The target was a DUF6292 domain-containing protein from Pseudonocardiaceae.

Target sequence: MKPDPGHVEATALRDYVETVAELLRVEPAASWSEPGSPSTAYIALAARHAGRFLMLQWTADSGWSLAVEPDGAEEPAVLARWPEPARPRPAVVARRVHEALTEAASHAKGSTHEPDSR

Starting minibinder sequence: SDEQVQAIINQIKYLFRQIREAVKNGDPVKKIRKKLRRIKKLFKLVAKREKRKKQMKKTAQKIKDYVSENVDDPEAKKILDEIMEVVFS

Modelled complex:
């Protein structure tokens, strides 16, 4: 059986998303990708913010974002967005996520200094 | 580990949110079937780990109640029965 172009694209997207998940040490089963217009993806994270689990979302149009898992039908609260480029190398995504998680943890502890006023 | 199991449960909940959106948007039922099949596979992965059984059963019951009420499709109902068999057996 010969794969069609849509199947090739879906496989490439799944491989990309699973590579990102792997670099973030996420169980591959906790990721999902769906080809479409636009294509989308999701990675469940173990990290928390204010007692709520975090997630990664991706669309081909808007790139990756780090958000709080919604409760019910609410819109996800977005902590960080990385629209450019929309599909960076997995290592770039992993680095940006780690930096965002570190920054979010610092703000939750109230360790942020105000900028020097003068 | 417990964090990996919780991530799989969160994936199930994400797919359920996507099913709710698909119902609200009137998307083709084949999109709902695809997500239900994935949910079944994910429940099979979790079912081997006893300490998550209560959360798994609660989530599966919510999915069954919602889809039974909002999706009139024989194949979706069959997949739901299979999900409940995996979770409650």
């Amino acid at each position: 059986m010969k794969p069609d172009p849509g199947h090739v694209e879906a496989t490439a997207l799944r491989d990309y998303v699973e590579t990102v998940a792997e670099l973030l040490r996420v169980e591959p089963a906790a990721s999902w990708s769906e080809p479409g217009s636009p294509s989308t993806a999701y990675i469940a994270l173990a990290a928390r913010h204010a007692g709520r689990f975090l997630m990664l979302q991706w669309t081909a149009d808007s790139g990756w974002s780090l958000a709080v898992e919604p409760d019910g039908a609410e819109e996800p609260a977005v902590l960080a967005r990385w629209p450019e480029p929309a599909r960076p190398r997995p290592a770039v995504v992993a680095r940006r996520v780690h930096e965002a998680l570190t920054e979010a943890a610092s703000h939750a502890k109230g360790s942020t200094h105000e900028p020097d006023s003068r | 580990s417990d964090e990996q199991v919780q991530a799989i449960i969160n994936q199930i909940k994400y797919l359920f949110r996507q099913i709710r959106e698909a119902v609200k948007n009137g998307d083709p039922v084949k999109k709902i079937r695809k997500k239900l099949r994935r949910i079944k596979k994910l429940f099979k992965l979790v079912a081997k780990r006893e300490k998550r059984k209560k959360q798994m059963k609660k989530t599966a019951q919510k999915i069954k109640d919602y889809v039974s009420e909002n999706v009139d499709d024989p194949e979706a109902k069959k997949i739901l029965d299979e999900i409940m068999e995996v979770v409650f057996s």

All structures and outcomes described here are a structural model's predictions, plausible but untested by experiment.

The first candidate carried K35Y, in the binder's helix 2, and its predicted binding was stronger. K35 had formed a salt bridge with target E34. The tyrosine hydrogen-bonded to E34 instead and lay against both that residue and target W32, so it probably gained by adding packing while keeping a polar link. This candidate became the template for further substitutions.

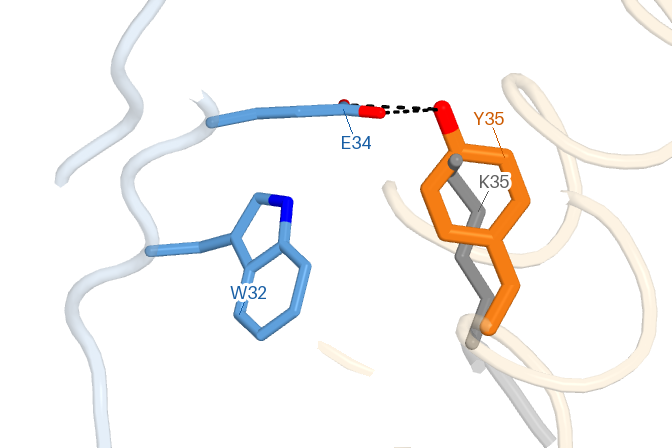
K35Y beside target W32 and E34, with the old side chain in gray, the new one in orange and target residues in blue. Throughout, dashed lines are the polar contacts of just the one model drawn; a bond that most other predictions lack is treated as absent in the text.

Q11N, in helix 1, was predicted to destabilize the complex greatly. In the template, Q11 hydrogen-bonded to the target backbone at A29, A30 and S31 and rested against A30 and Y42. With asparagine, the binder could not be placed reliably. The shorter amide may have fallen short of the backbone in this setting, and Q11 stayed.

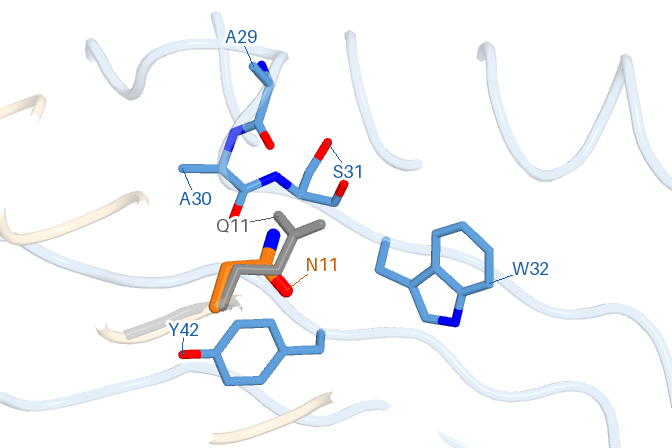
Q11N laid onto the template's pose, with target A29, A30, S31 and Y42.

With N10R, also in helix 1, the candidate was inferior by the score. The backbone of N10 had hydrogen-bonded to target Y42. Arginine instead contacted target A44 and F53, bonded to the backbone of L45 and L54, and paired with the charge of E69. Confining a long, charged side chain may have cost more than these contacts returned, and it was not kept.

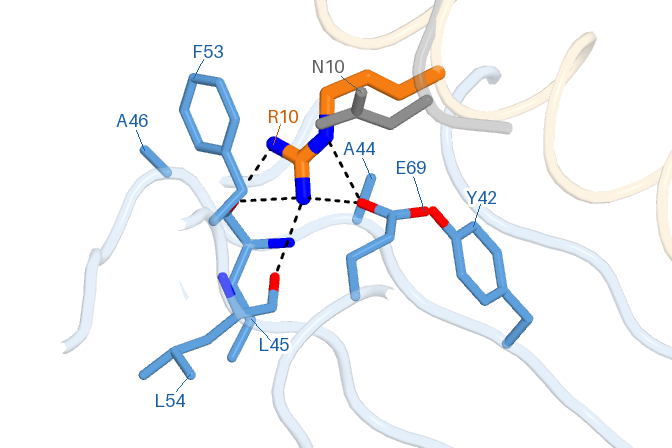
N10R among target Y42, A44, L45, F53, L54 and E69.

K31Q, in helix 2, weakened predicted binding and was set aside. K31 had only grazed target E34, whereas glutamine hydrogen-bonded to it. That bond did not explain the result, though losing a positive charge near the glutamate might have.

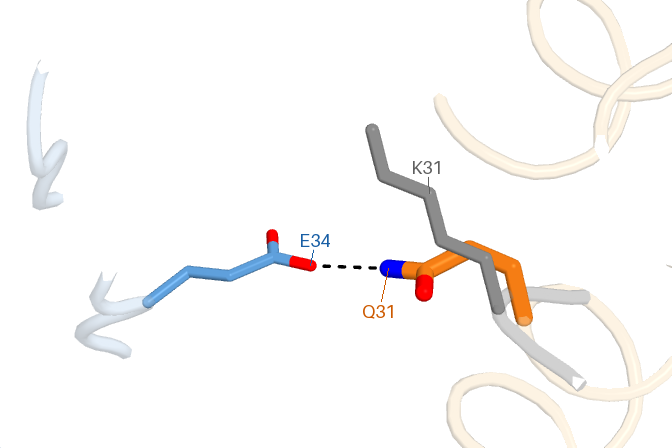
K31Q next to target E34.

Q11R gave a candidate that was inferior by the score. Arginine kept the hydrogen bonds to the target backbone at A29 and S31, lost the one at A30, and spread across A29 through W32 as well as Y42. Binder Y14 gained contact with target W32, while binder R38 lost its bonds to the target backbone. A larger, charged residue so close to R38 may have been a poor fit, and the template kept glutamine.

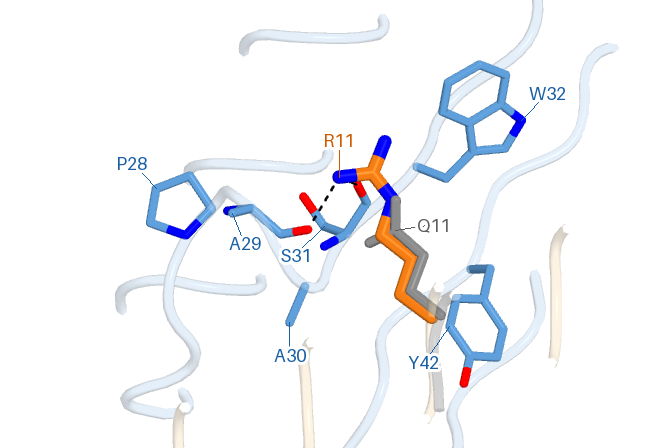
Q11R with target P28 through W32 and Y42.

Q4A, near the start of helix 1, left predicted binding about the same. Glutamine had scarcely reached target E27, and alanine settled against it. Neither contact seemed to matter much in this template, which went unchanged.

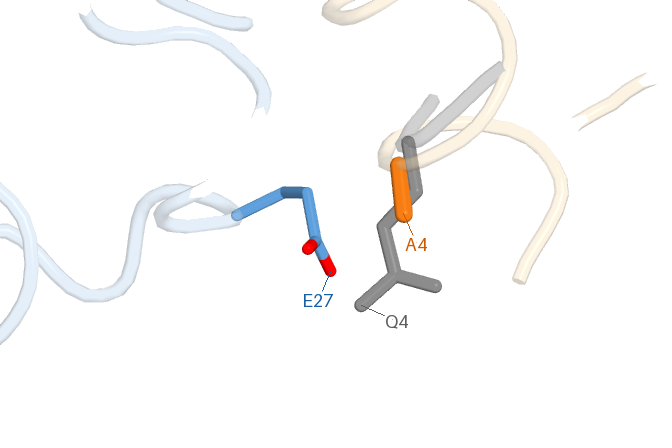
Q4A alongside target E27.

Q11W made predicted binding much weaker and was rejected. No dependable arrangement of the complex emerged. The rigid indole was probably too bulky for the space by target A30 and Y42, and ill suited to replacing the amide's hydrogen bonds.

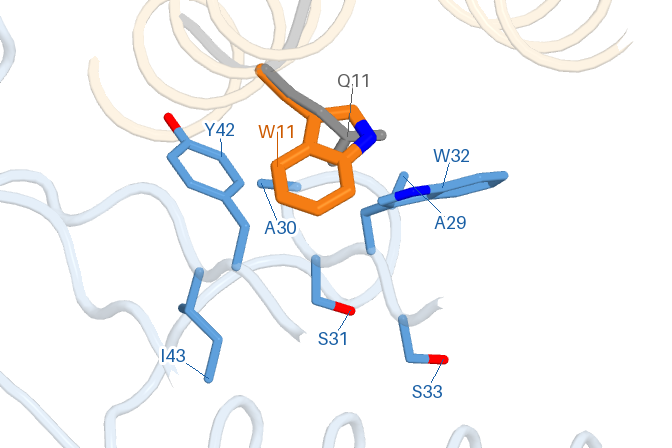
Q11W superimposed on the template's pose, with target A29 through S33, Y42 and I43.

L15F, in helix 1, was predicted to destabilize the complex severely. Both side chains rested on target W32, but with phenylalanine, binder E3 lost contact with target A46, and binder Q11 lost its bonds to the backbone of target A29 and A30. The larger ring may have shifted the helix and loosened contacts several turns away. Leucine was retained.

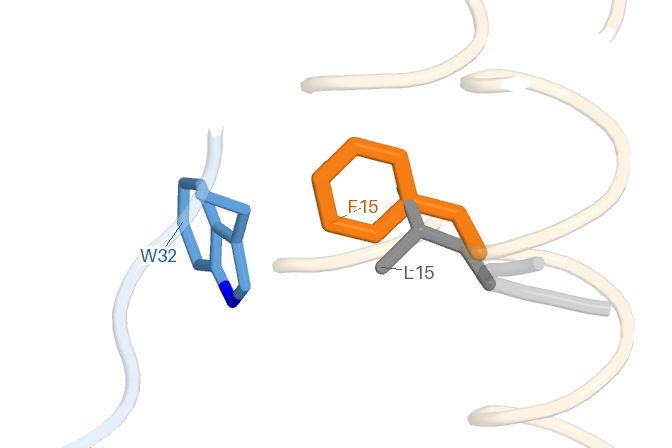
L15F against target W32.

For N10H, predicted binding was weaker than the template's. Histidine preserved the position's backbone hydrogen bond to target Y42 and added contact with F53 and E69, while binder Y14 reached target W32. However, binder Q11 again lost its bonds to target A29 and A30, which may have outweighed the gains. The substitution was dropped.

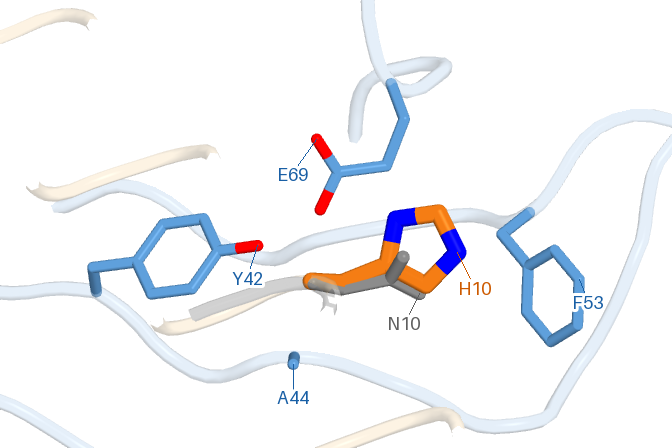
N10H near target Y42, A44, F53 and E69.

Y14Q, in helix 1, was far inferior by the score and left the binder's placement uncertain. Y14 had lain against target Y42. A flexible, polar glutamine presumably could not replace that broad aromatic contact, and tyrosine stayed.

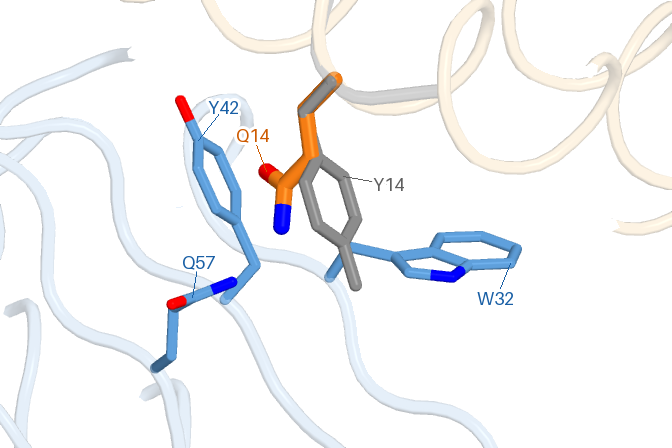
Y14Q overlaid on the template's pose, with target W32, Y42 and Q57.

R20F, farther along helix 1, was predicted to leave the stability of the complex essentially unchanged. R20 had merely brushed target G72 and A73, and phenylalanine found no lasting partner, although binder Y14 gained contact with target W32. The position appeared peripheral, and the substitution was not adopted.

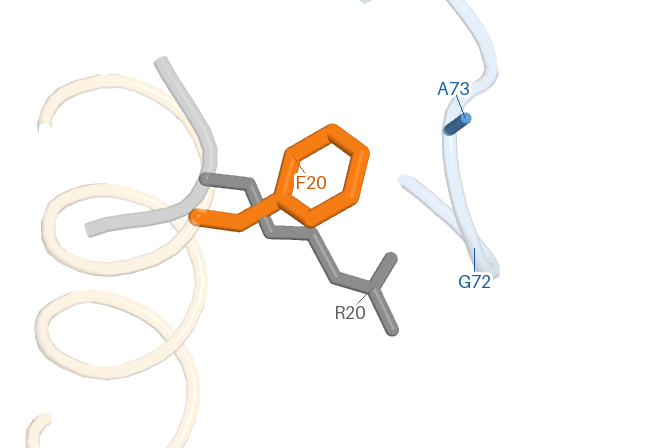
R20F with target G72 and A73.

Q11E sharply weakened predicted binding and was discarded. The model gave no trustworthy pose. Glutamate has nearly the shape of glutamine but is charged and lacks its hydrogen-bond donor, a likely mismatch for the backbone carbonyls of target A29 through S31.

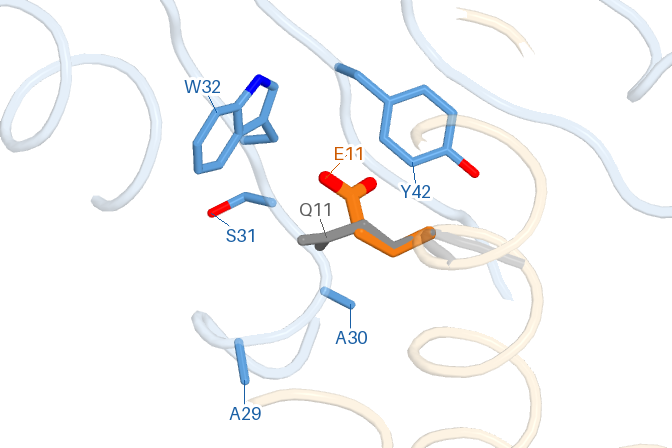
Q11E placed on the template's pose, with target A29 through W32 and Y42.

A7L, in helix 1, was predicted to stabilize the complex. Alanine had made only glancing contact with target A30 and A44, whereas leucine nestled against V26, A44, L45 and A46, apparently filling a hydrophobic patch. Binder Q4 also came to rest on target E27 and hydrogen-bonded to the backbone of R25 and E27, while binder Q11 lost its bond to target A29. The template became A7L+K35Y.

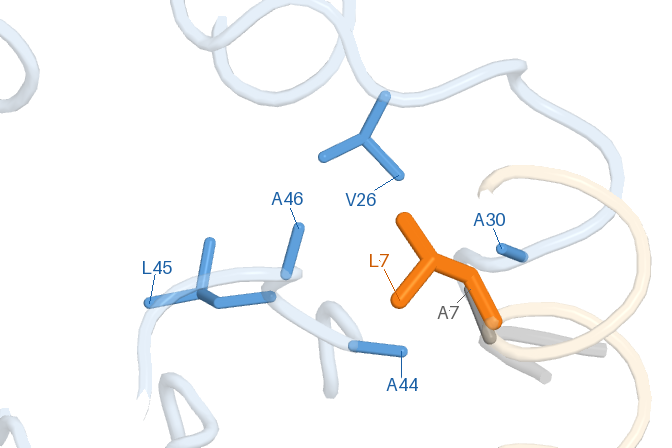
A7L among target V26, A30, A44, L45 and A46.

Q11N, made this time on the A7L+K35Y template, was superior by the score. Here Q11 had hydrogen-bonded to the target backbone only at S31. Asparagine bonded at both A29 and S31 and still touched A30 and Y42, although binder R38 lost its own bonds to that backbone. Only A7L distinguished this candidate from the earlier Q11N, so leucine may have reseated the helix at a distance that suited the shorter amide. N11 was carried forward.

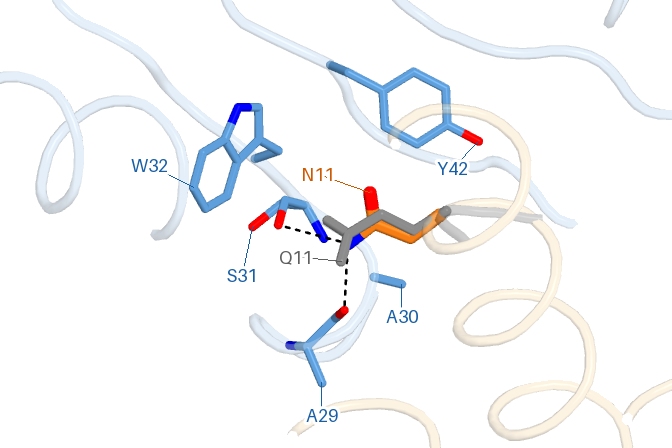
Q11N with target A29, A30, S31, W32 and Y42.

N11D was predicted to destabilize the complex greatly, and no reliable pose was found. As with Q11E, replacing an amide with a carboxylate probably set a negative charge against target backbone carbonyls that needed a donor. The template kept asparagine.

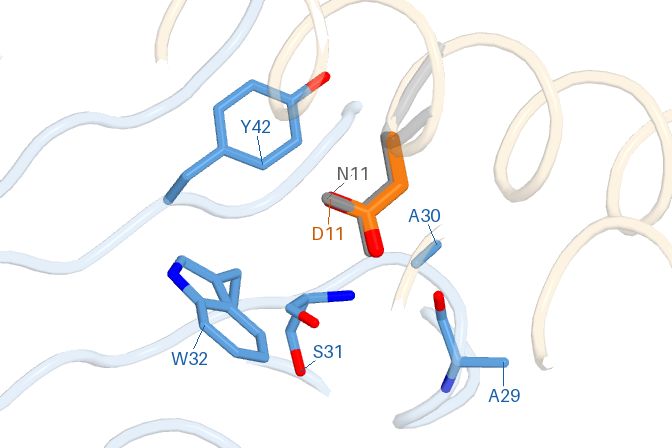
N11D laid onto the template's pose, with target A29 through W32 and Y42.

With N10I, predicted binding was stronger. The position gave up its backbone hydrogen bond to target Y42, and isoleucine fitted against target A44, F53 and E69. Binder Q6 lost contact with target F53, while binder R38 regained its bond to the backbone of target S31. Arginine and histidine had also reached F53, so the advantage may have come from covering it with a compact, nonpolar side chain, though those candidates had used an earlier template. I10 was kept.

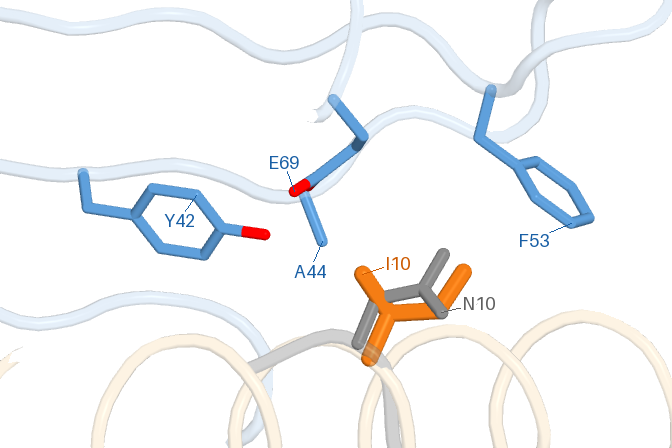
N10I beside target Y42, A44, F53 and E69.

The best design overall was A7L+N10I+Q11N+K35Y. It was far superior to the start by the score, and its interface was predicted with confidence.

Final sequence: SDEQVQLIIINIKYLFRQIREAVKNGDPVKKIRKYLRRIKKLFKLVAKREKRKKQMKKTAQKIKDYVSENVDDPEAKKILDEIMEVVFS

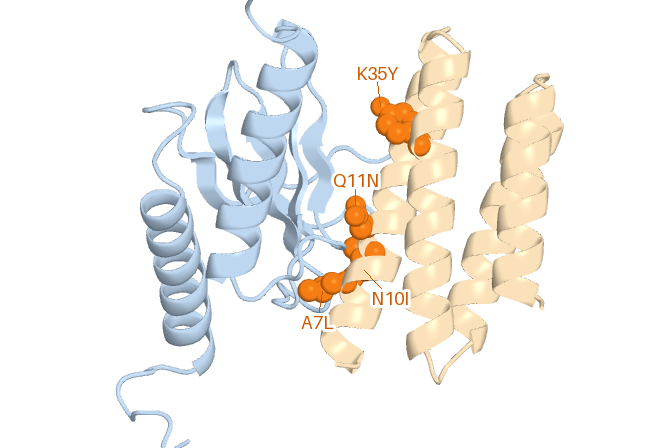
The whole final complex, with the target in pale blue, the binder in pale orange and the side chains that differ from the start as orange spheres.

The predictions favored a binder whose helix 1 combined nonpolar packing with a well-placed amide. Binder position 7 did best with leucine against target V26 and A44 through A46, and position 10 with isoleucine against target A44 and F53. Position 11 called for a neutral amide bonded to the target backbone around A29 and S31: glutamine when the binder had A7, and asparagine when it had L7. The target's aromatic residues anchored much of the rest, with binder Y14 on target Y42 and W32, and binder L15, K34, Y35 and R38 around W32. Tyrosine suited position 35, where it also hydrogen-bonded to target E34. Binder R17 and R49 formed salt bridges with target E69 and E27, respectively, but neither was varied.

The predictions disfavored acidic or bulky residues at binder position 11, arginine or histidine at 10, phenylalanine at 15, and glutamine in place of Y14 or K31. The substitutions tried at 4 and 20 made little difference, although Q4 engaged the target backbone once L7 was present. Extra contacts alone were a poor guide to predicted binding, and the value of a side chain could reverse when its neighbor on the helix changed.